User: The target is a bacterial orphan protein: MEMKDICPCVNLDCPNHGKCENCTSRHLNKGSLNYCAFYTVLPQLQEAVNASPESPAARKLAAMIETRLETYDKLMAKHGLTKQGQALLLKKVAGFSDY

The starting antibody Fv, numbered sequentially along each chain: VH: EVQLVESGGGLVQPGGSLRLSCAASGFTLSEYSMSWVRQAPGKGLEWVANIYKNTGTIYYLDSLKGRFTISRDNAKNSLYLQMNSLRAEDTAVYYCARNVLFYSPKRTPWGQGTLVTVSS VL: DIQMTQSPSSLSASVGDRVTITCRASQGIFSFLAWYQQKPGKAPKLLLYAASILASGVPSRFSGSGSGTDFTLTISSLQPEDFATYYCQQQFFPPFTFGQGTKVEIK

A model of the two together, with the target as the first chain:
């Protein structure tokens, strides 16, 4: 599997960085979202939280989203990445324009 | 009841230092990302600094980096802003606030603010 | 940094008027936007979060819309207690910048 110069993931230390098949298989096996998937579905996750914000399920989902955003922002700072740069890469990989 | 109370403001000369405190009650401060926000007299709101709840990562307004330090003391349920090398343009009311991202099950409080005046 | 531009800077309106305030981000912020109301001498009060969700206890005449870069706060029928300054704030990435504010004054 190849993910050349356009991998948008901010975890540059990840052994699967740029290796999309390995990255996807790992996250599917763990039941978790990789970087690309997270930002692709983020609008829908936000909408799901907002639909019933007081519910225990929505509070749990909001906490997961907040933790992911904080972690990704920390990794961007660690590696000197910018939101604009990562948004451009996401657009190339997933066609995402809402970033 | 959820409450934030700022203290430690006052009159200080340029080049001086102050330490602002923000005491939280009715919630555990470390469970929220927290900010300091300031407002110069007659001016708008200006974000100063943030500490993230999960990672503890700290960000500052670029112009304040190196002069201001945000910190928290979980045992005292308190947030702090250490302000050094103060300048006249730092004159403002300083608020602490919980960050609001998706949801606030109660009214998200801002403190009442504490006035910092930097004057010769 | 993400710049937040509010429009207008001020407006005059009468009780019962529909008031619309806009906020534009210099880059996409999804719906991570908050609106605040501030009266003279008081701390800001959260009105809306996530662009469109009313905070607890906020009257239903306040509504918000938008995602990405363009956001709107609407007061459907202005009340005497609504004369205040309104701020937007992006909550997506630090620095969590505010708009310049919009002062709503009685005509």

All structures and binding effects here are predictions from modelled interfaces, not measurements.

The first candidate combines VH Lys53Asn, VH Tyr103Asn and VL Gln27Tyr. Lys53 forms a salt bridge with target Glu66, Tyr103 lies against target Pro53, Glu54 and Arg59, and Gln27 grazes target Lys83 and Gln84. Can it out-bind the starting design in the predictions?

Model: No, it is predicted to fall far short, and no reliable pose emerges. Losing both a charge pair and an aromatic surface probably hurts, though the replacements cannot be judged separately. The starting design remains the parent.

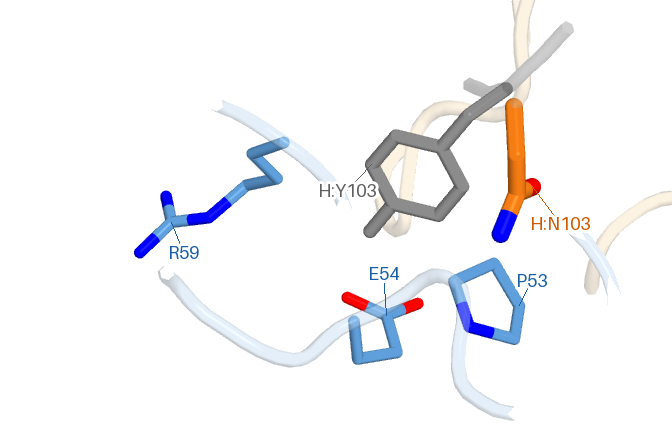
VH Tyr103Asn overlaid on the parent's pose near target Pro53, Glu54 and Arg59, with the old side chain gray, the new one orange and target residues blue. Here and below, any dashes link polar atoms that lie close in one sampled model; the text follows the consensus of the predictions, so the two can differ.

User: VL Phe92, in CDR-L3, rests against target Tyr39, Lys83 and Tyr99. Would swapping the parent for VL Phe92Gln improve predicted binding?

Model: No, it is a large predicted setback, with no dependable pose. Polar glutamine probably cannot stand in for a ring nestled against tyrosines.

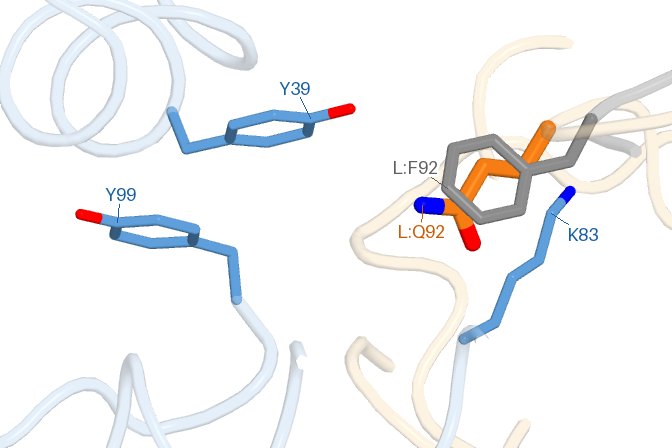
VL Phe92Gln with target Tyr39, Lys83 and Tyr99.

User: VH Asn54, in CDR-H2, hydrogen-bonds to target Thr67 and Glu70. Does VH Asn54Tyr cost any predicted binding?

Model: Yes, the model shows a loss and leaves the placement uncertain. A bulky ring may be unable to reproduce the small amide's close hydrogen bonds.

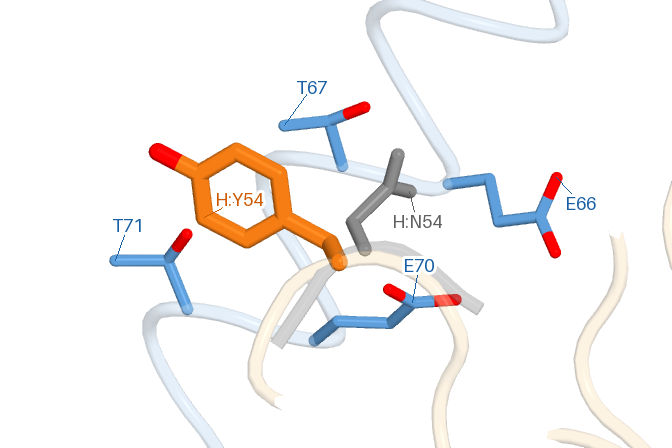
VH Asn54Tyr with target Glu66, Thr67, Glu70 and Thr71.

User: Next come VH Thr57Asp and VL Ala50Asp together. Thr57 brushes target Lys74, and Ala50 brushes target Gln46 and Asn50. Is predicted binding stronger or weaker?

Model: Weaker, by prediction, and without a trustworthy pose. Aspartate could complement Lys74, whereas VL position 50 faces neutral amides, so an unpaired charge there is one possible cause.

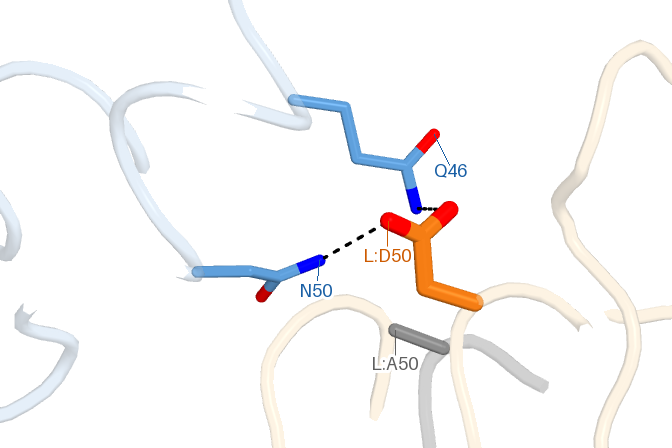
VL Ala50Asp with target Gln46 and Asn50.

User: VH Tyr59 hydrogen-bonds to the backbone of target Asp73, and VH Asn54 to target Thr67 and Glu70. With VH Asn54Asp and VH Tyr59Ser, does the modelled binder hold on any differently?

Model: Yes, its predicted hold is far poorer, and the pose is unresolved. Aspartate may repel Glu70, and serine is probably too short to reach the target's backbone.

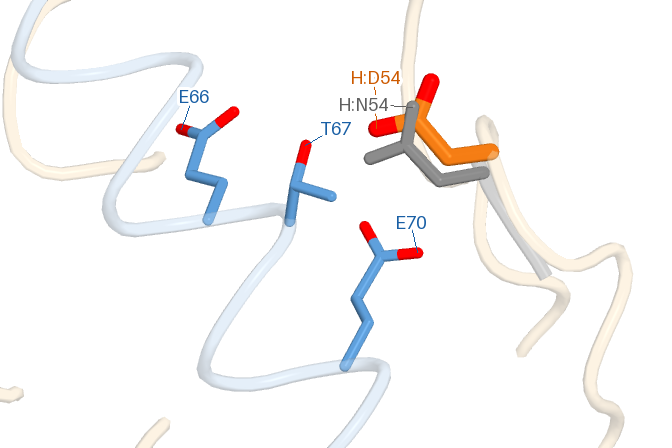
VH Asn54Asp overlaid on the parent's pose near target Glu66, Thr67 and Glu70.

User: VL Phe32, in CDR-L1, meets target Leu42, Gln46 and Leu69, while VH Tyr103 covers target Pro53, Glu54 and Arg59. Is VH Tyr103Asn with VL Phe32Val expected to out-bind the parent?

Model: No, it falls well short in the model, with no convincing arrangement. Both replacements trade a ring for something smaller, probably leaving nonpolar target surface uncovered.

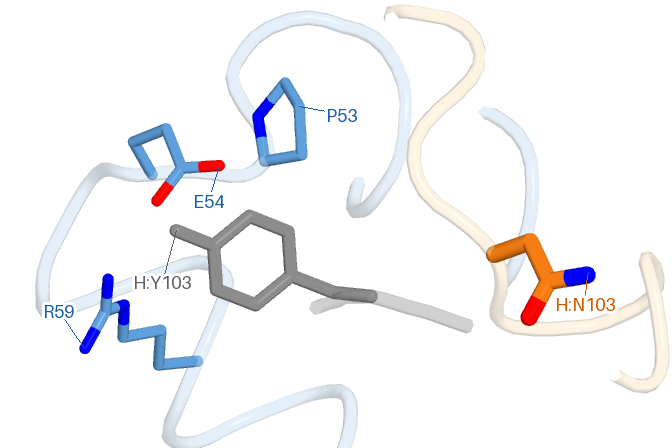
VH Tyr103Asn with target Pro53, Glu54 and Arg59.

User: VH Thr57 only skims target Lys74, and VH Lys106, in CDR-H3, has no consistent target contact. Would VH Thr57Ser with VH Lys106Gly be a predicted improvement?

Model: Yes, a predicted improvement, and this pair becomes the parent. Ser57 still skims Lys74 and Gly106 makes no lasting contact, so the contacts do not explain the gain. Glycine might let the loop settle more comfortably.

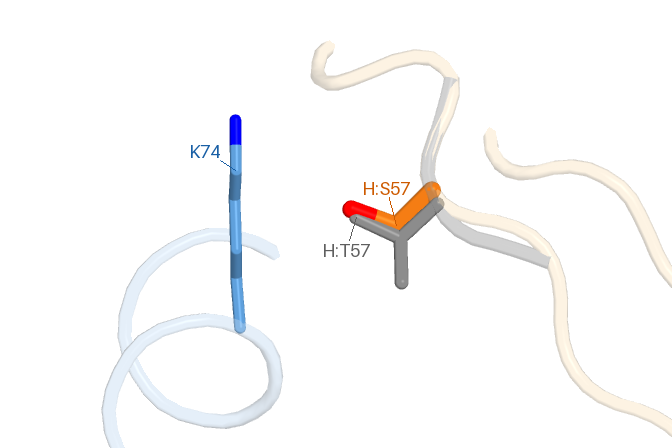
VH Thr57Ser with target Lys74.

User: VL Ile53, in CDR-L2, leans on target Asn50, and VL Pro94 grazes target Asp73. Do VL Ile53Ser and VL Pro94His cost anything in modelled binding?

Model: Yes, much of the predicted binding is lost, and no firm pose appears. Serine offers Asn50 less surface, and removing proline could loosen CDR-L3, but this candidate cannot separate those effects.

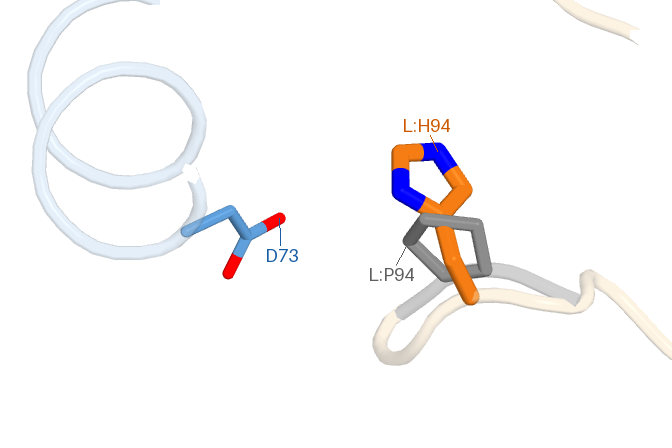
VL Pro94His overlaid on the parent's pose near target Asp73.

User: Now consider VH Phe102His, VL Ser52Ile and VL Pro94Ala. Phe102 sits among target Gln46, Val49, Ala62, Ile65 and Glu66, Ser52 has no regular contact, and Pro94 is just within reach of target Asp73. Stronger or weaker in the predictions?

Model: Much weaker, the model suggests, and it cannot place the antibody with confidence. The likeliest cause is polar histidine entering a largely hydrophobic pocket, although the VL replacements may contribute.

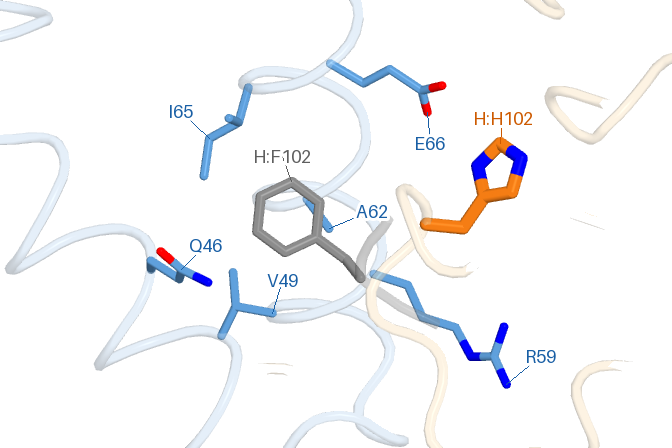
VH Phe102His with target Gln46, Val49, Ala62, Ile65 and Glu66.

User: VH Tyr52 touches target Glu70 and hydrogen-bonds to target Asp73, VH Thr55 hydrogen-bonds to Glu70, and VL Phe92 contacts target Tyr39, Lys83 and Tyr99. Do VH Tyr52Arg, VH Thr55Lys and VL Phe92Ile change the predicted hold?

Model: Yes, the predicted hold drops sharply, leaving no credible pose. Positive charges look suited to this acidic stretch, but long side chains may disrupt its existing hydrogen bonds. Losing the ring at VL position 92 could also be responsible.

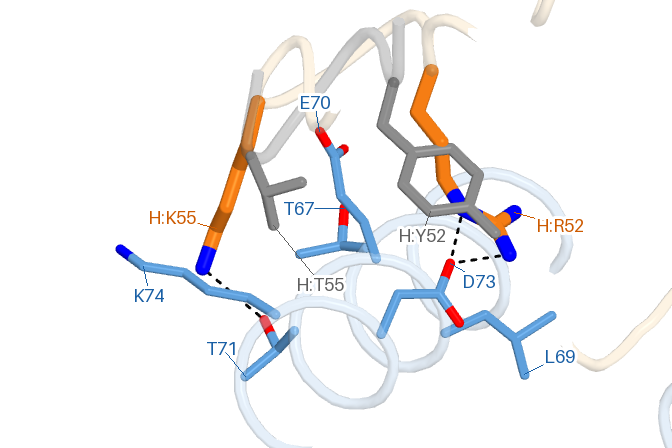
VH Thr55Lys and Tyr52Arg with target Glu70, Asp73 and Lys74.

User: VH Ser57 brushes target Lys74, VH Leu101 lies against target Glu66, and VL Pro94 brushes target Asp73. Can VH Ser57Asp, VH Leu101Arg and VL Pro94His together out-bind the parent in the model?

Model: Yes, they are predicted to, and all three carry forward. Asp57 forms a salt bridge with Lys74 and Arg101 with Asp73, while His94 stays only lightly in touch with Asp73. The pose shifts: VH Tyr59 now bonds to the backbone of Lys74 instead of Asp73, and VH Phe102 reaches target Leu42.

The charge pairs plausibly drive the gain, though neither is isolated. Asp57 and His94 each appeared in a weaker candidate earlier, so those losses may have come from the accompanying replacements or a different context.

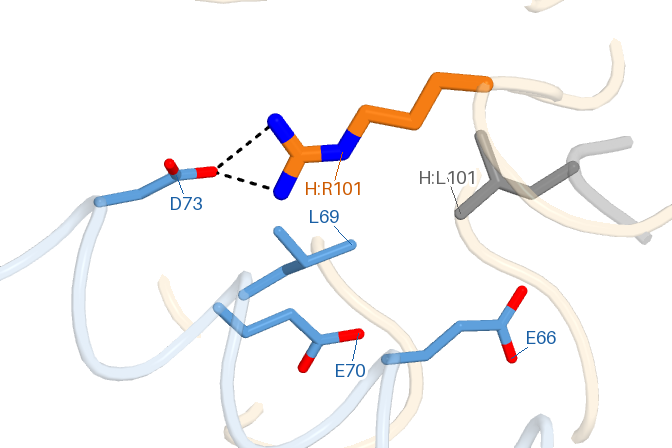
VH Leu101Arg with target Glu66, Glu70 and Asp73.

User: VH Tyr103 now contacts target Val49, Pro53, Ala58, Arg59 and Ala62, hydrogen-bonding to Pro53's backbone. VL Ile53 meets target Gln46 and Asn50. Would VH Tyr103Phe with VL Ile53Arg improve on the parent's predicted binding?

Model: No, it is a predicted setback. Phe103 keeps most contacts but loses Ala58 and the hydrogen bond, and Arg53 retains only Asn50. VL Phe32 and Phe92 also slip off target Tyr39. The missing hydroxyl may matter, but so may the arginine.

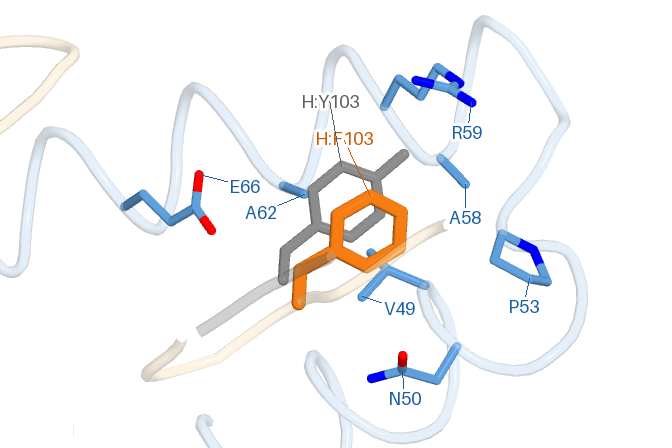
VH Tyr103Phe with target Val49, Pro53, Ala58, Arg59 and Ala62.

User: VH Pro105, in CDR-H3, rests on target Arg59. Does VH Pro105Leu carry a predicted cost?

Model: No, it gains predicted binding and becomes the parent. Leu105 reaches target Pro53 and Glu54 instead. Its longer nonpolar side chain probably covers this target loop well enough to outweigh losses elsewhere, including a hydrogen bond between VL Tyr49 and target Asn50.

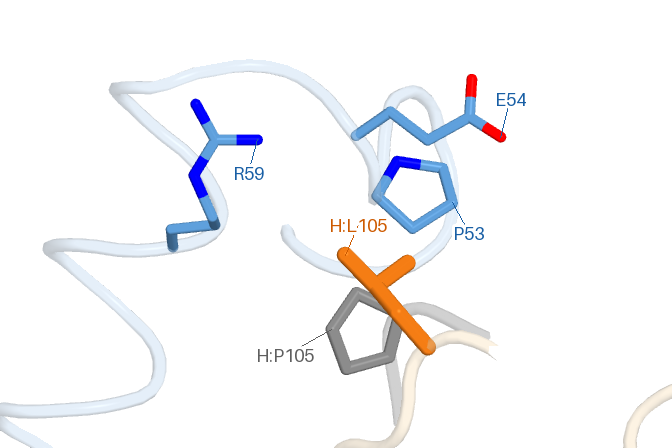
VH Pro105Leu with target Pro53, Glu54 and Arg59.

User: VH Asn54 touches target Thr67 and bonds to target Glu70 through both side chain and backbone. VL Gly28 grazes target Leu90. Is predicted binding stronger or weaker with VH Asn54Arg and VL Gly28Glu?

Model: Far weaker, as modelled. Arg54 reaches target Ala63 and forms a salt bridge with target Glu66, but loses the side-chain bond to Glu70. Glu28 finds no stable partner, and VL Phe92 and Phe93 lose target Leu81 and Gly80, respectively. Either replacement could be responsible, but the added salt bridge apparently cannot compensate.

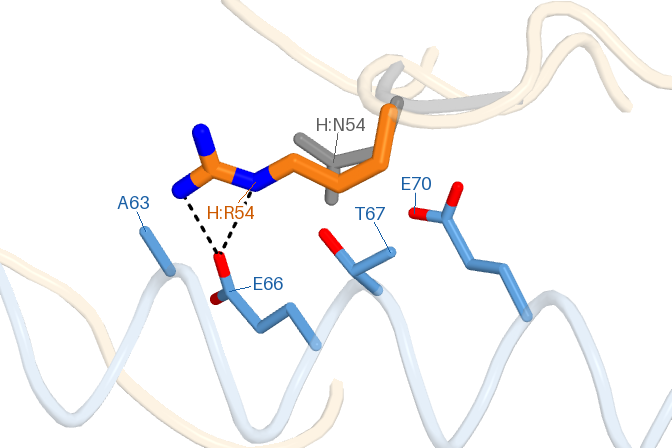
VH Asn54Arg with target Ala63, Glu66, Thr67 and Glu70.

User: VH Tyr103 still lies against target Val49, Pro53, Arg59 and Ala62, bonded to Pro53's backbone. VL Phe92 now contacts target Tyr39, Met76 and Leu81. With VH Tyr103Leu and VL Phe92Met, does the modelled hold change?

Model: Yes, it is predicted to loosen greatly. Leu103 picks up target Asn50 but loses Arg59 and the hydrogen bond, while Met92 trades Leu81 for target Leu89. New hydrogen bonds to target Gln46 and Asn50 elsewhere do not rescue it. Hydrophobicity alone seems insufficient at one or both positions.

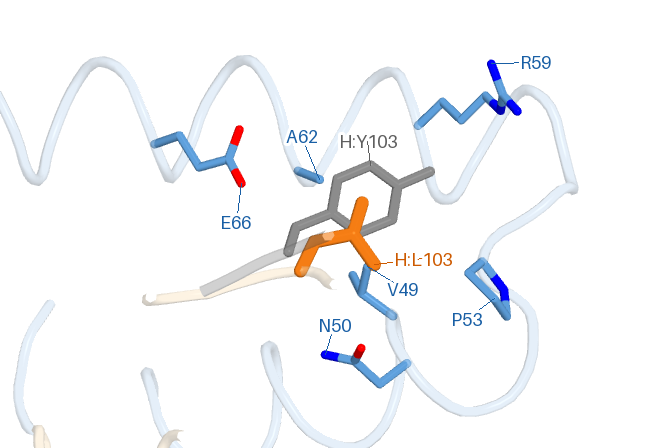
VH Tyr103Leu with target Val49, Asn50, Pro53, Arg59 and Ala62.

User: Which design is best overall, and what does this target want from a binder?

Model: The best carries VH Thr57Asp, Leu101Arg, Pro105Leu and Lys106Gly, plus VL Pro94His. It is predicted to bind far better than the start, with a confidently modelled interface: VH: EVQLVESGGGLVQPGGSLRLSCAASGFTLSEYSMSWVRQAPGKGLEWVANIYKNTGDIYYLDSLKGRFTISRDNAKNSLYLQMNSLRAEDTAVYYCARNVRFYSLGRTPWGQGTLVTVSS VL: DIQMTQSPSSLSASVGDRVTITCRASQGIFSFLAWYQQKPGKAPKLLLYAASILASGVPSRFSGSGSGTDFTLTISSLQPEDFATYYCQQQFFHPFTFGQGTKVEIK

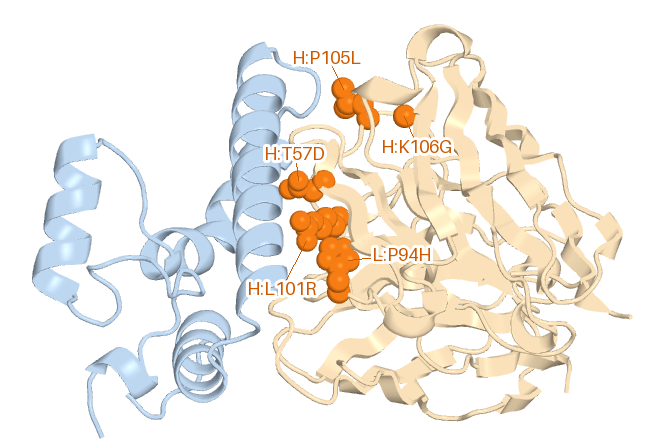
The whole final complex, with the target pale blue, the binder pale orange and side chains that differ from the start as orange spheres.

The predictions favor aromatic rings over the target's nonpolar helical surfaces: VH Phe102 among target Leu42, Val49, Ala62 and Ile65, VL Phe30 and Phe32 around target Tyr39, and VL Phe92 and Phe93 against target Met76 and Leu81. At target Pro53, they favor VH Tyr103 with its hydrogen-bonding hydroxyl and a nonpolar leucine at VH position 105.

Along the target's charged stretch, they favor matched partners: VH Lys53 for Glu66, VH Arg101 for Asp73 and VH Asp57 for Lys74. VH Tyr52, Asn54 and Thr55 supply neutral hydrogen-bonding groups around target Glu70 and Asp73.

They argue against shrinking the aromatic residues or making them more polar, putting bulk or charge at VH position 54, and adding charges without a partner. Only VH Pro105Leu, VH Asn54Tyr and VL Phe92Gln appear as single replacements, so the other preferences are less certain.